A tryptophan on one helix of the target, a DUF4268 domain-containing protein from Flavobacteriales, marks a site that extends across neighboring strands and loops rich in lysine and arginine. The binder is a 64-residue helical minibinder. All structures and binding effects described here are computed, and none has been measured.

Target sequence: MFSKEEKRELNIEFWNGFKQYMKSYKSSGLPRLNWLSYPTNLKHTYLRLHCDDKYCALFYDVQFKDKEIKALFWEQLQELKPLFTKQESFSSKWHQDFETEDGLHISRIEWVSHEWSLSRKKDWRKIYRFLKDRLIEFDAVYQEYKEILINLIK

Starting binder: KEVLDFYEQQDLLYEAQDALDDAEDAVEELGYEPGYAAKVEAALREKLSIYFPQEDFDYHFRYR

A model of the two together, with the target as the first chain:
């Protein structure tokens, strides 16, 4: 049972540990990458990490304001999907329409595990490995094919 | 606050990226003066400098 301040401190400690864990891993295309702040090279797209008491996840979020551009971009992503799913060792789920807590309608690729909890420090290394595997597998495909996506939106 | 938790860091960086993207779109699509996006970037860097070293911000925007 953790106070609000204890949960905040635990969160800071957890993510500082993950940053250290990732120092020995290099992107296939980006020099000196900070894995916790991944640049997608595409406006309105984001690679997000999450971990709390309930689940840990990697999200690739597509948030173009123009619905027609978002649908076009998602269609292109769907053409690339076999390349992502062939490389992944953990199954992704692909959502053309996802509503955020703020009511924003986005498209999302997610890799979600409910196996571990941030509140259990004994889980942290397992969570780090899970998130690292997702990031490395994503990066290898994304860095190879991102120019197709970039050129579509130009 | 001297130290942000992870989600606070992510929110600030992504909001800054969105604001800069919007400024670039304004120059390209709405006829704003050519230096507008550079002014927005400078303001964002100044505002966020207490949370992020400029090297982290430079890296993130270099590959934007």
């Amino acid at each position: 049972m953790f106070s609000k301040e204890e949960k905040r401190e635990l969160n800071i400690e957890f993510w500082n540990g993950f940053k250290q864990y990732m120092k020995s891993y290099k992107s296939s295309g980006l020099p000196r990458l900070n894995w916790l702040s991944y640049p997608t090279n595409l406006k309105h797209t984001y690679l997000r990490l999450h971990c709390d008491d309930k689940y840990c996840a990697l999200f690739y979020d597509v948030q173009f304001k123009d619905k027609e551009i978002k649908a076009l971009f998602w269609e292109q992503l769907q053409e690339l999907k076999p390349l992502f799913t062939k490389q992944e060792s953990f199954s992704s789920k692909w959502h053309q329409d996802f509503e955020t807590e703020d009511g924003l309608h986005i498209s999302r690729i997610e890799w979600v595990s409910h196996e571990w909890s941030l509140s259990r420090k004994k889980d942290w290394r397992k969570i780090y490995r899970f998130l690292k595997d997702r990031l490395i597998e994503f990066d290898a495909v994304y860095q190879e094919y991102k120019e197709i996506l970039i050129n579509l939106i130009k | 606050k001297e130290v942000l938790d992870f989600y606070e860091q992510q929110d600030l960086l992504y909001e800054a990226q969105d604001a800069l993207d919007d400024a670039e779109d304004a120059v390209e699509e709405l006829g704003y003066e050519p230096g507008y996006a550079a002014k927005v970037e400078a303001a964002l860097r100044e505002k966020l400098s207490i949370y992020f070293p400029q090297e982290d911000f430079d890296y993130h925007f270099r590959y934007r």

Each mutant is compared with its parent, the best design up to that point.

## Q17K

Q17, in binder helix 1, only grazes target Y46. Q17K is predicted to strengthen the interaction and is carried forward. The lysine hydrogen-bonds to target S37, suggesting that its greater reach helps.

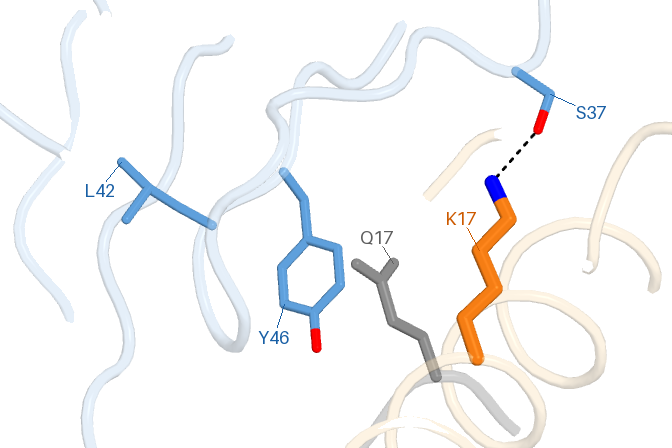
Q17K with target S37, L42 and Y46; close-ups show the old side chain in gray, the new in orange and target residues in blue. The close-ups each come from a single predicted structure, whose polar contacts are dashed; the discussion ignores those that don't recur across predictions.

## D18N, D22E, Y59L and Y63A

In binder helix 1, D18 hydrogen-bonds to target Y46 and D22 pairs with target K43. Y59 in helix 3 contacts target L33, N34 and S37, while loop residue Y63 lies against target R32 and P39. After these four mutations, the binder is expected to bind about as before, and the parent stays. N18 keeps its bond, E22 pairs with target K65, L59 meets target R32 and L33, and A63 loses contact. New bonds from binder K17 may offset the losses.

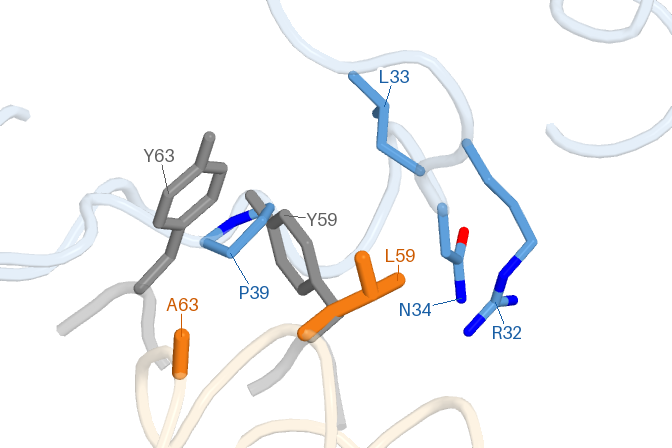
Y59L and Y63A with target R32, L33, N34 and P39, the old binder overlaid on the new pose.

## Y7N

Y7, in binder helix 1, rests on target H50 and hydrogen-bonds to the backbone of target C51. The Y7N mutant's predicted binding is far better, making it the parent. The asparagine merely brushes target N11 and W15, so its contacts do not explain the gain. Removing the bulky ring may let the helix settle better.

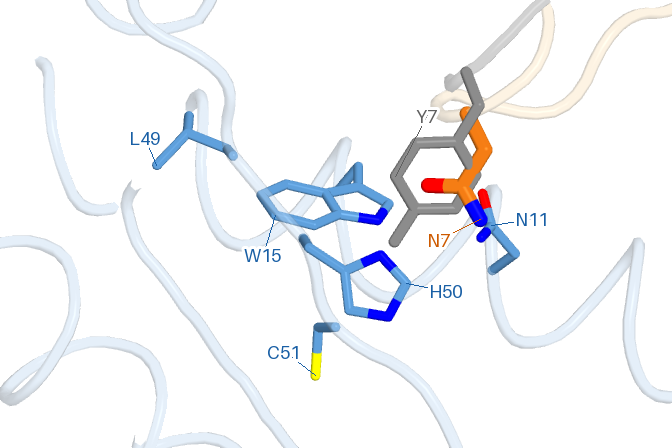
Y7N with target N11, W15, H50 and C51.

## D21K

D21, in binder helix 1, lies against target K43 and bonds to the backbone of target H44. D21K is predicted to weaken the interaction greatly and is dropped. The lysine sits near target K154, and the pose shifts. Repulsion from this basic region is the likely cause.

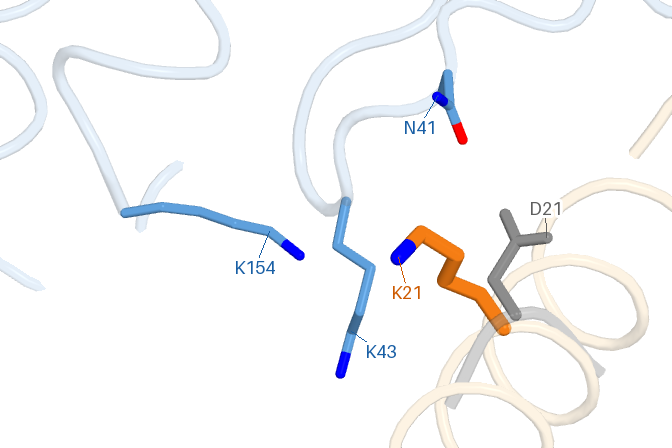
D21K with target N41, K43 and K154, the old binder overlaid on the new pose.

## D22P

In this parent, helix 1 residue D22 forms a salt bridge with target K65. After D22P, the binder is predicted to bind more loosely, so D22 stays. Proline makes no lasting contact, and binder D18 and D21 each lose an interaction, perhaps because proline, lacking a backbone amide hydrogen, distorts the helix.

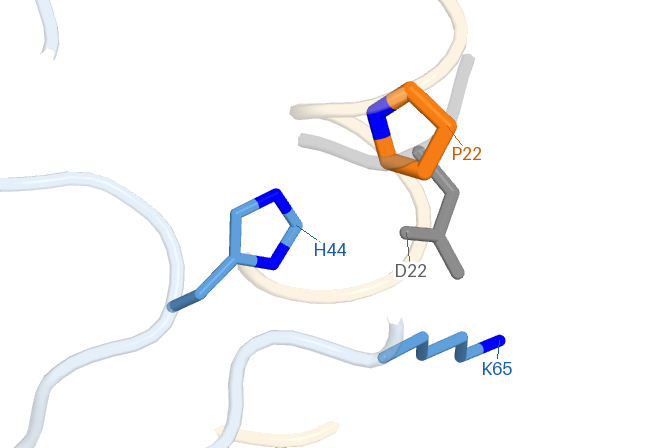
D22P with target H44 and K65.

## E8Y

E8, in binder helix 1, forms a salt bridge with target R8. Against the parent, E8Y has worse predicted binding and is set aside. The tyrosine finds no stable partner, and binder V3 loses its backbone bond to the same arginine. The negative charge probably helps anchor this end.

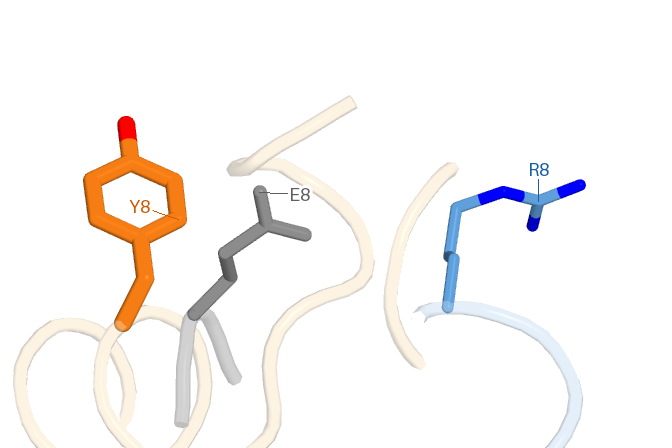
E8Y with target R8.

## Q10N

Q10, in binder helix 1, lies along target R48 and bonds to the backbone of target L49. Q10N weakens the modelled interaction and is not kept. Asparagine offers the same amide one carbon closer to the backbone, apparently too short to hold either contact.

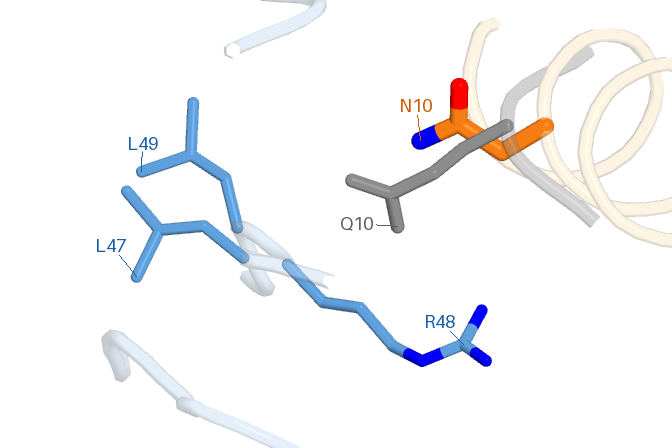
Q10N with target L47, R48 and L49.

## Y14A

Y14, in binder helix 1, covers target Y46 and R48 and bonds to the backbone of target L47. After Y14A, binding is expected to be looser, and the parent stands. Alanine hardly reaches these residues, which probably leaves the target strand poorly covered.

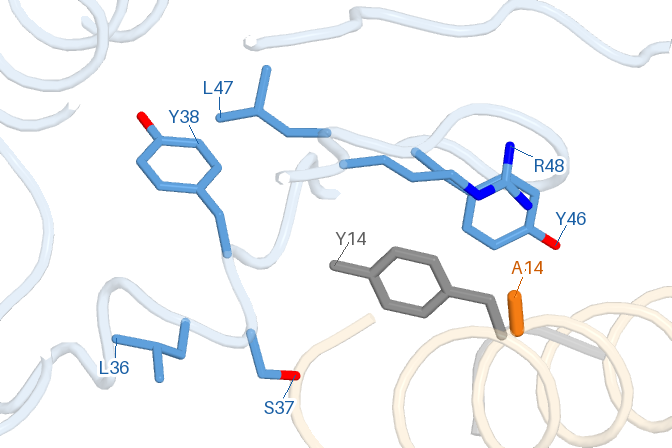
Y14A with target residues including Y46, L47 and R48.

## V3I

V3, in the binder's opening loop, hydrogen-bonds through its backbone to target R8. The V3I mutant's computed binding is about equivalent to the parent's, so valine stays. Isoleucine keeps that bond, and its extra carbon seems to add nothing.

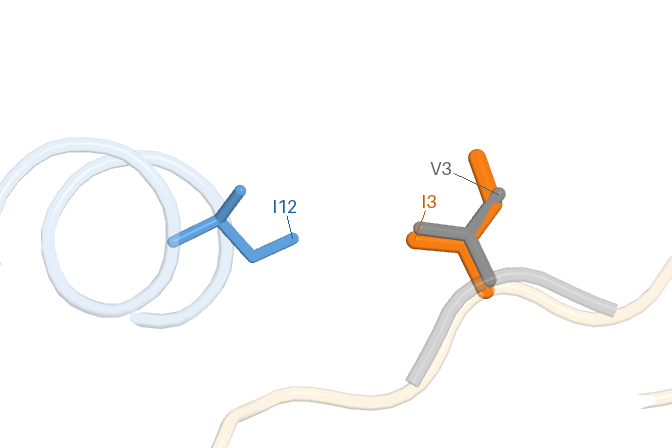
V3I with target I12.

## F57I

F57, in binder helix 3, has no persistent contact with the target. F57I is predicted to strengthen the interaction and joins the parent. Isoleucine makes no such contact either, so the effect is presumably indirect, perhaps through the binder's own packing. Elsewhere, binder D5 gains a salt bridge with target R8.

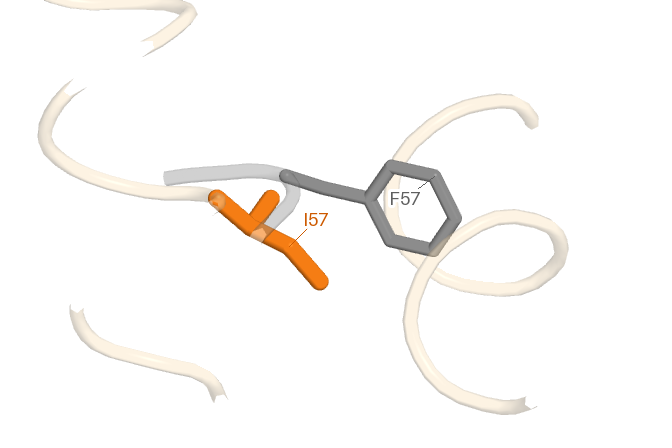
F57I, with no target residue near enough to draw.

## Y14D

Binder Y14 now lies across target Y46, L47 and R48, still bonded to the strand's backbone. After Y14D, the binder is expected to bind more loosely, and the parent is unchanged. Aspartate touches target Y46 and pairs with target R48, but the backbone bond disappears and binder Q10 loses its hold on the strand. In this background, the salt bridge apparently cannot repay those losses.

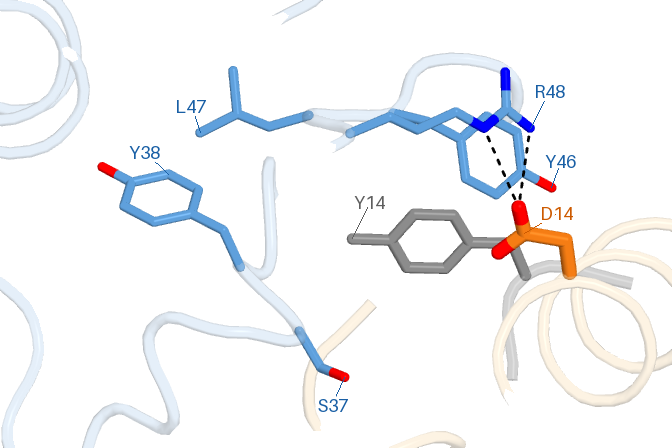
Y14D with target S37, Y38, Y46, L47 and R48.

## L4I, D5I, Q10V and Y63L

In the binder's loops, L4 grazes target R8 and I12, D5 engages target R8 and N11, and Y63 rests on target L30, P31 and P39. Helix 1 residue Q10 contacts target R48 and L49. This mutant's predicted binding is far worse, and it is discarded. The pose shifts: I4 is free, I5 meets target K7, V10 meets target W15, and L63 keeps only target P39. Binder F6 leaves target W15 and L36. Lost polar anchors may be responsible, though no mutation is isolated.

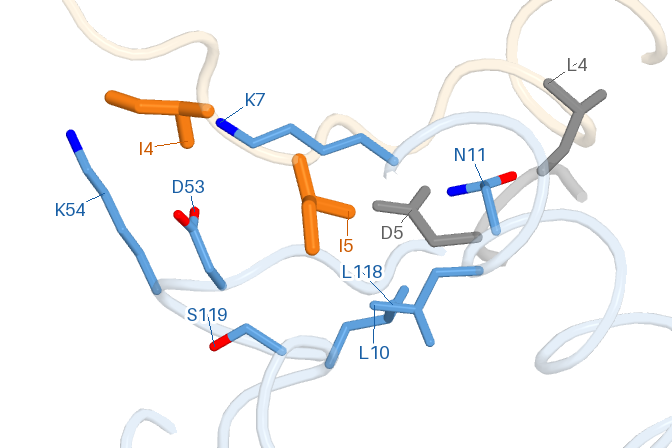
L4I and D5I with target residues including K7, L10 and N11, the old binder overlaid on the new pose.

## R62E

R62, in binder helix 3, has no regular partner on the target. R62E is predicted to leave the interaction essentially alone and is not adopted. The glutamate also lacks a partner, which may explain why reversing the charge matters little.

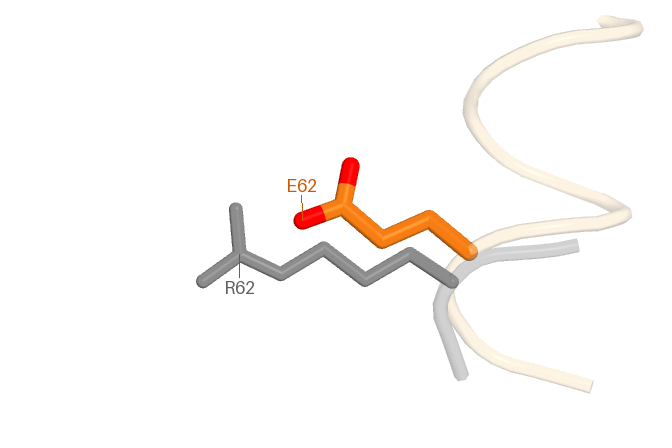
R62E, with no target residue near enough to draw.

## V3M

Binder loop residue V3 contacts target R8 through its backbone. After V3M, binding is expected to loosen, so valine remains. Methionine keeps the bond and adds packing against target I12, so the local contacts do not explain the decline.

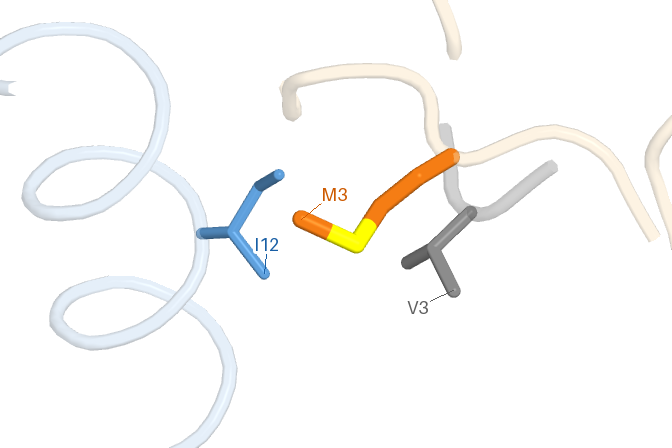
V3M with target I12.

## F6Y

F6, in binder helix 1, nestles among target W15, L36 and L49, its backbone bonded to target N11. Against the parent, F6Y has far worse computed binding and is rejected. Tyrosine keeps the packing partners and bonds to the backbone of target L36, but binder Q10 loses its strand contacts. Fitting a hydroxyl into this hydrophobic pocket probably costs more than the bond returns.

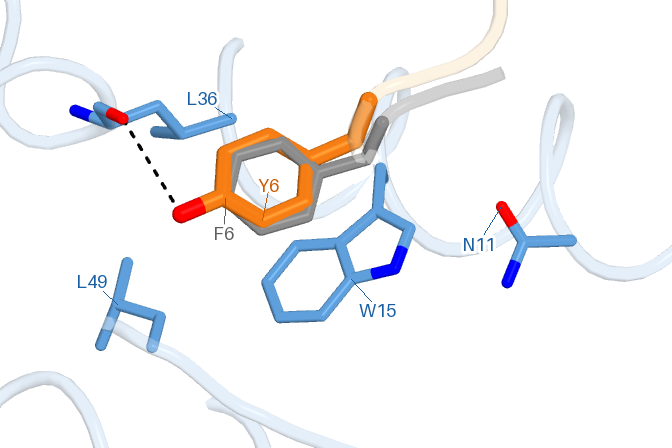
F6Y with target N11, W15, L36 and L49.

## Y14D, D22N, R62E and Y63N

In binder helix 1, Y14 covers target Y46 to R48 and D22 pairs with target K65. R62 in helix 3 is unpartnered, and loop residue Y63 rests on target L30, P31 and P39. Together, the mutations are predicted to strengthen the interaction, and all four are kept. D14 touches target Y46 and pairs with target R48, N22 skims target H44 and K65, E62 stays free, and N63 retains target P39. Since Y14D alone is unfavorable and R62E alone is neutral, the gain presumably involves D22N, Y63N or an effect of the combination.

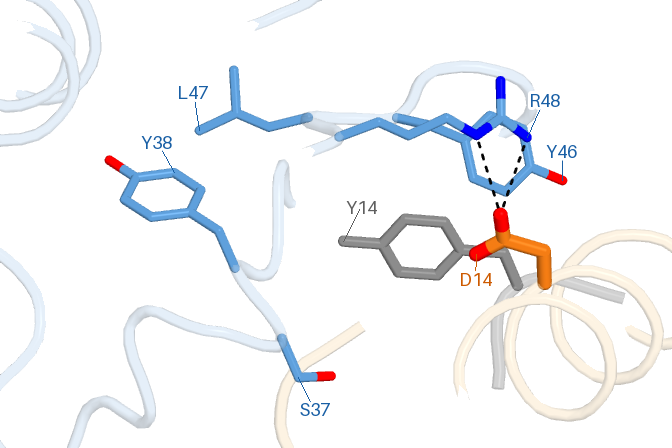
Y14D in the combined mutant, with target S37, Y38, Y46, L47 and R48.

## N7D, D14A, N22D and Y59W

In binder helix 1, N7 brushes target N11, D14 engages target Y46 and R48, and N22 skims target H44 and K65. Y59 in helix 3 bonds to the target backbone at N34 and S37. After these mutations, the binder is predicted to bind much more loosely, and the parent stays. D7 bonds to target H50, D22 pairs with target K65, and W59 spreads over the target loop but loses the N34 bond. A14 keeps only target Y46. Its lost salt bridge may contribute, but the four effects cannot be separated.

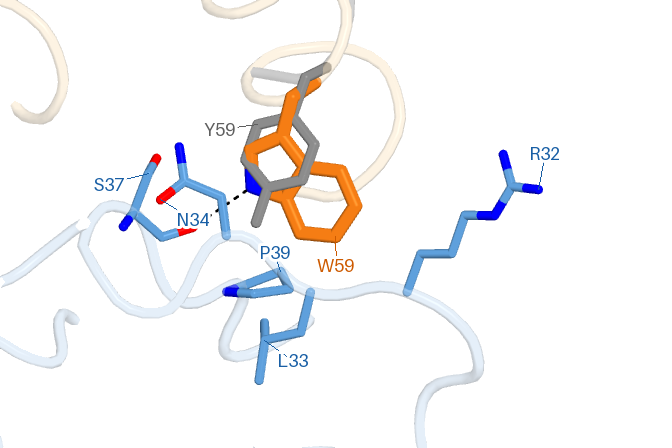
Y59W with target R32, L33, N34, S37 and P39.

## The final design

The best design carries Y7N, Y14D, Q17K, D22N, F57I, R62E and Y63N. Its predicted binding is far better than that of the start, and its interface is modelled with confidence.

Final binder: KEVLDFNEQQDLLDEAKDALDNAEDAVEELGYEPGYAAKVEAALREKLSIYFPQEDIDYHFENR

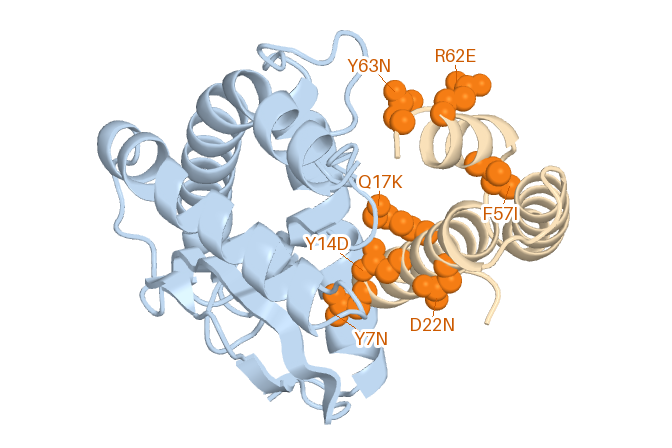
The final complex, with the target in pale blue, the binder in pale orange and side chains that differ from the start as orange spheres.

The predictions favor a binder whose first helix places phenylalanine at position 6 against target W15, L36 and L49, and presents acids to the surrounding basic residues. Binder D5 and E8 pair with target R8, binder D18 with target K65, and binder D21, D25 and E28 gather around target K43. Lysine suits position 17, while binder Y59 holds the target loop at N34 and S37. Position 14 favors a side chain that engages the target strand: tyrosine, or aspartate when accompanied by the mutations at 22, 62 and 63. Asparagine at 7 and isoleucine at 57 are preferred to the original aromatics, despite little direct contact.

The predictions argue against a hydroxyl on the ring at binder position 6, a positive charge at 21, proline at 22, alanine at 14, methionine at 3, tyrosine in place of the acid at 8, and shortening the glutamine at 10.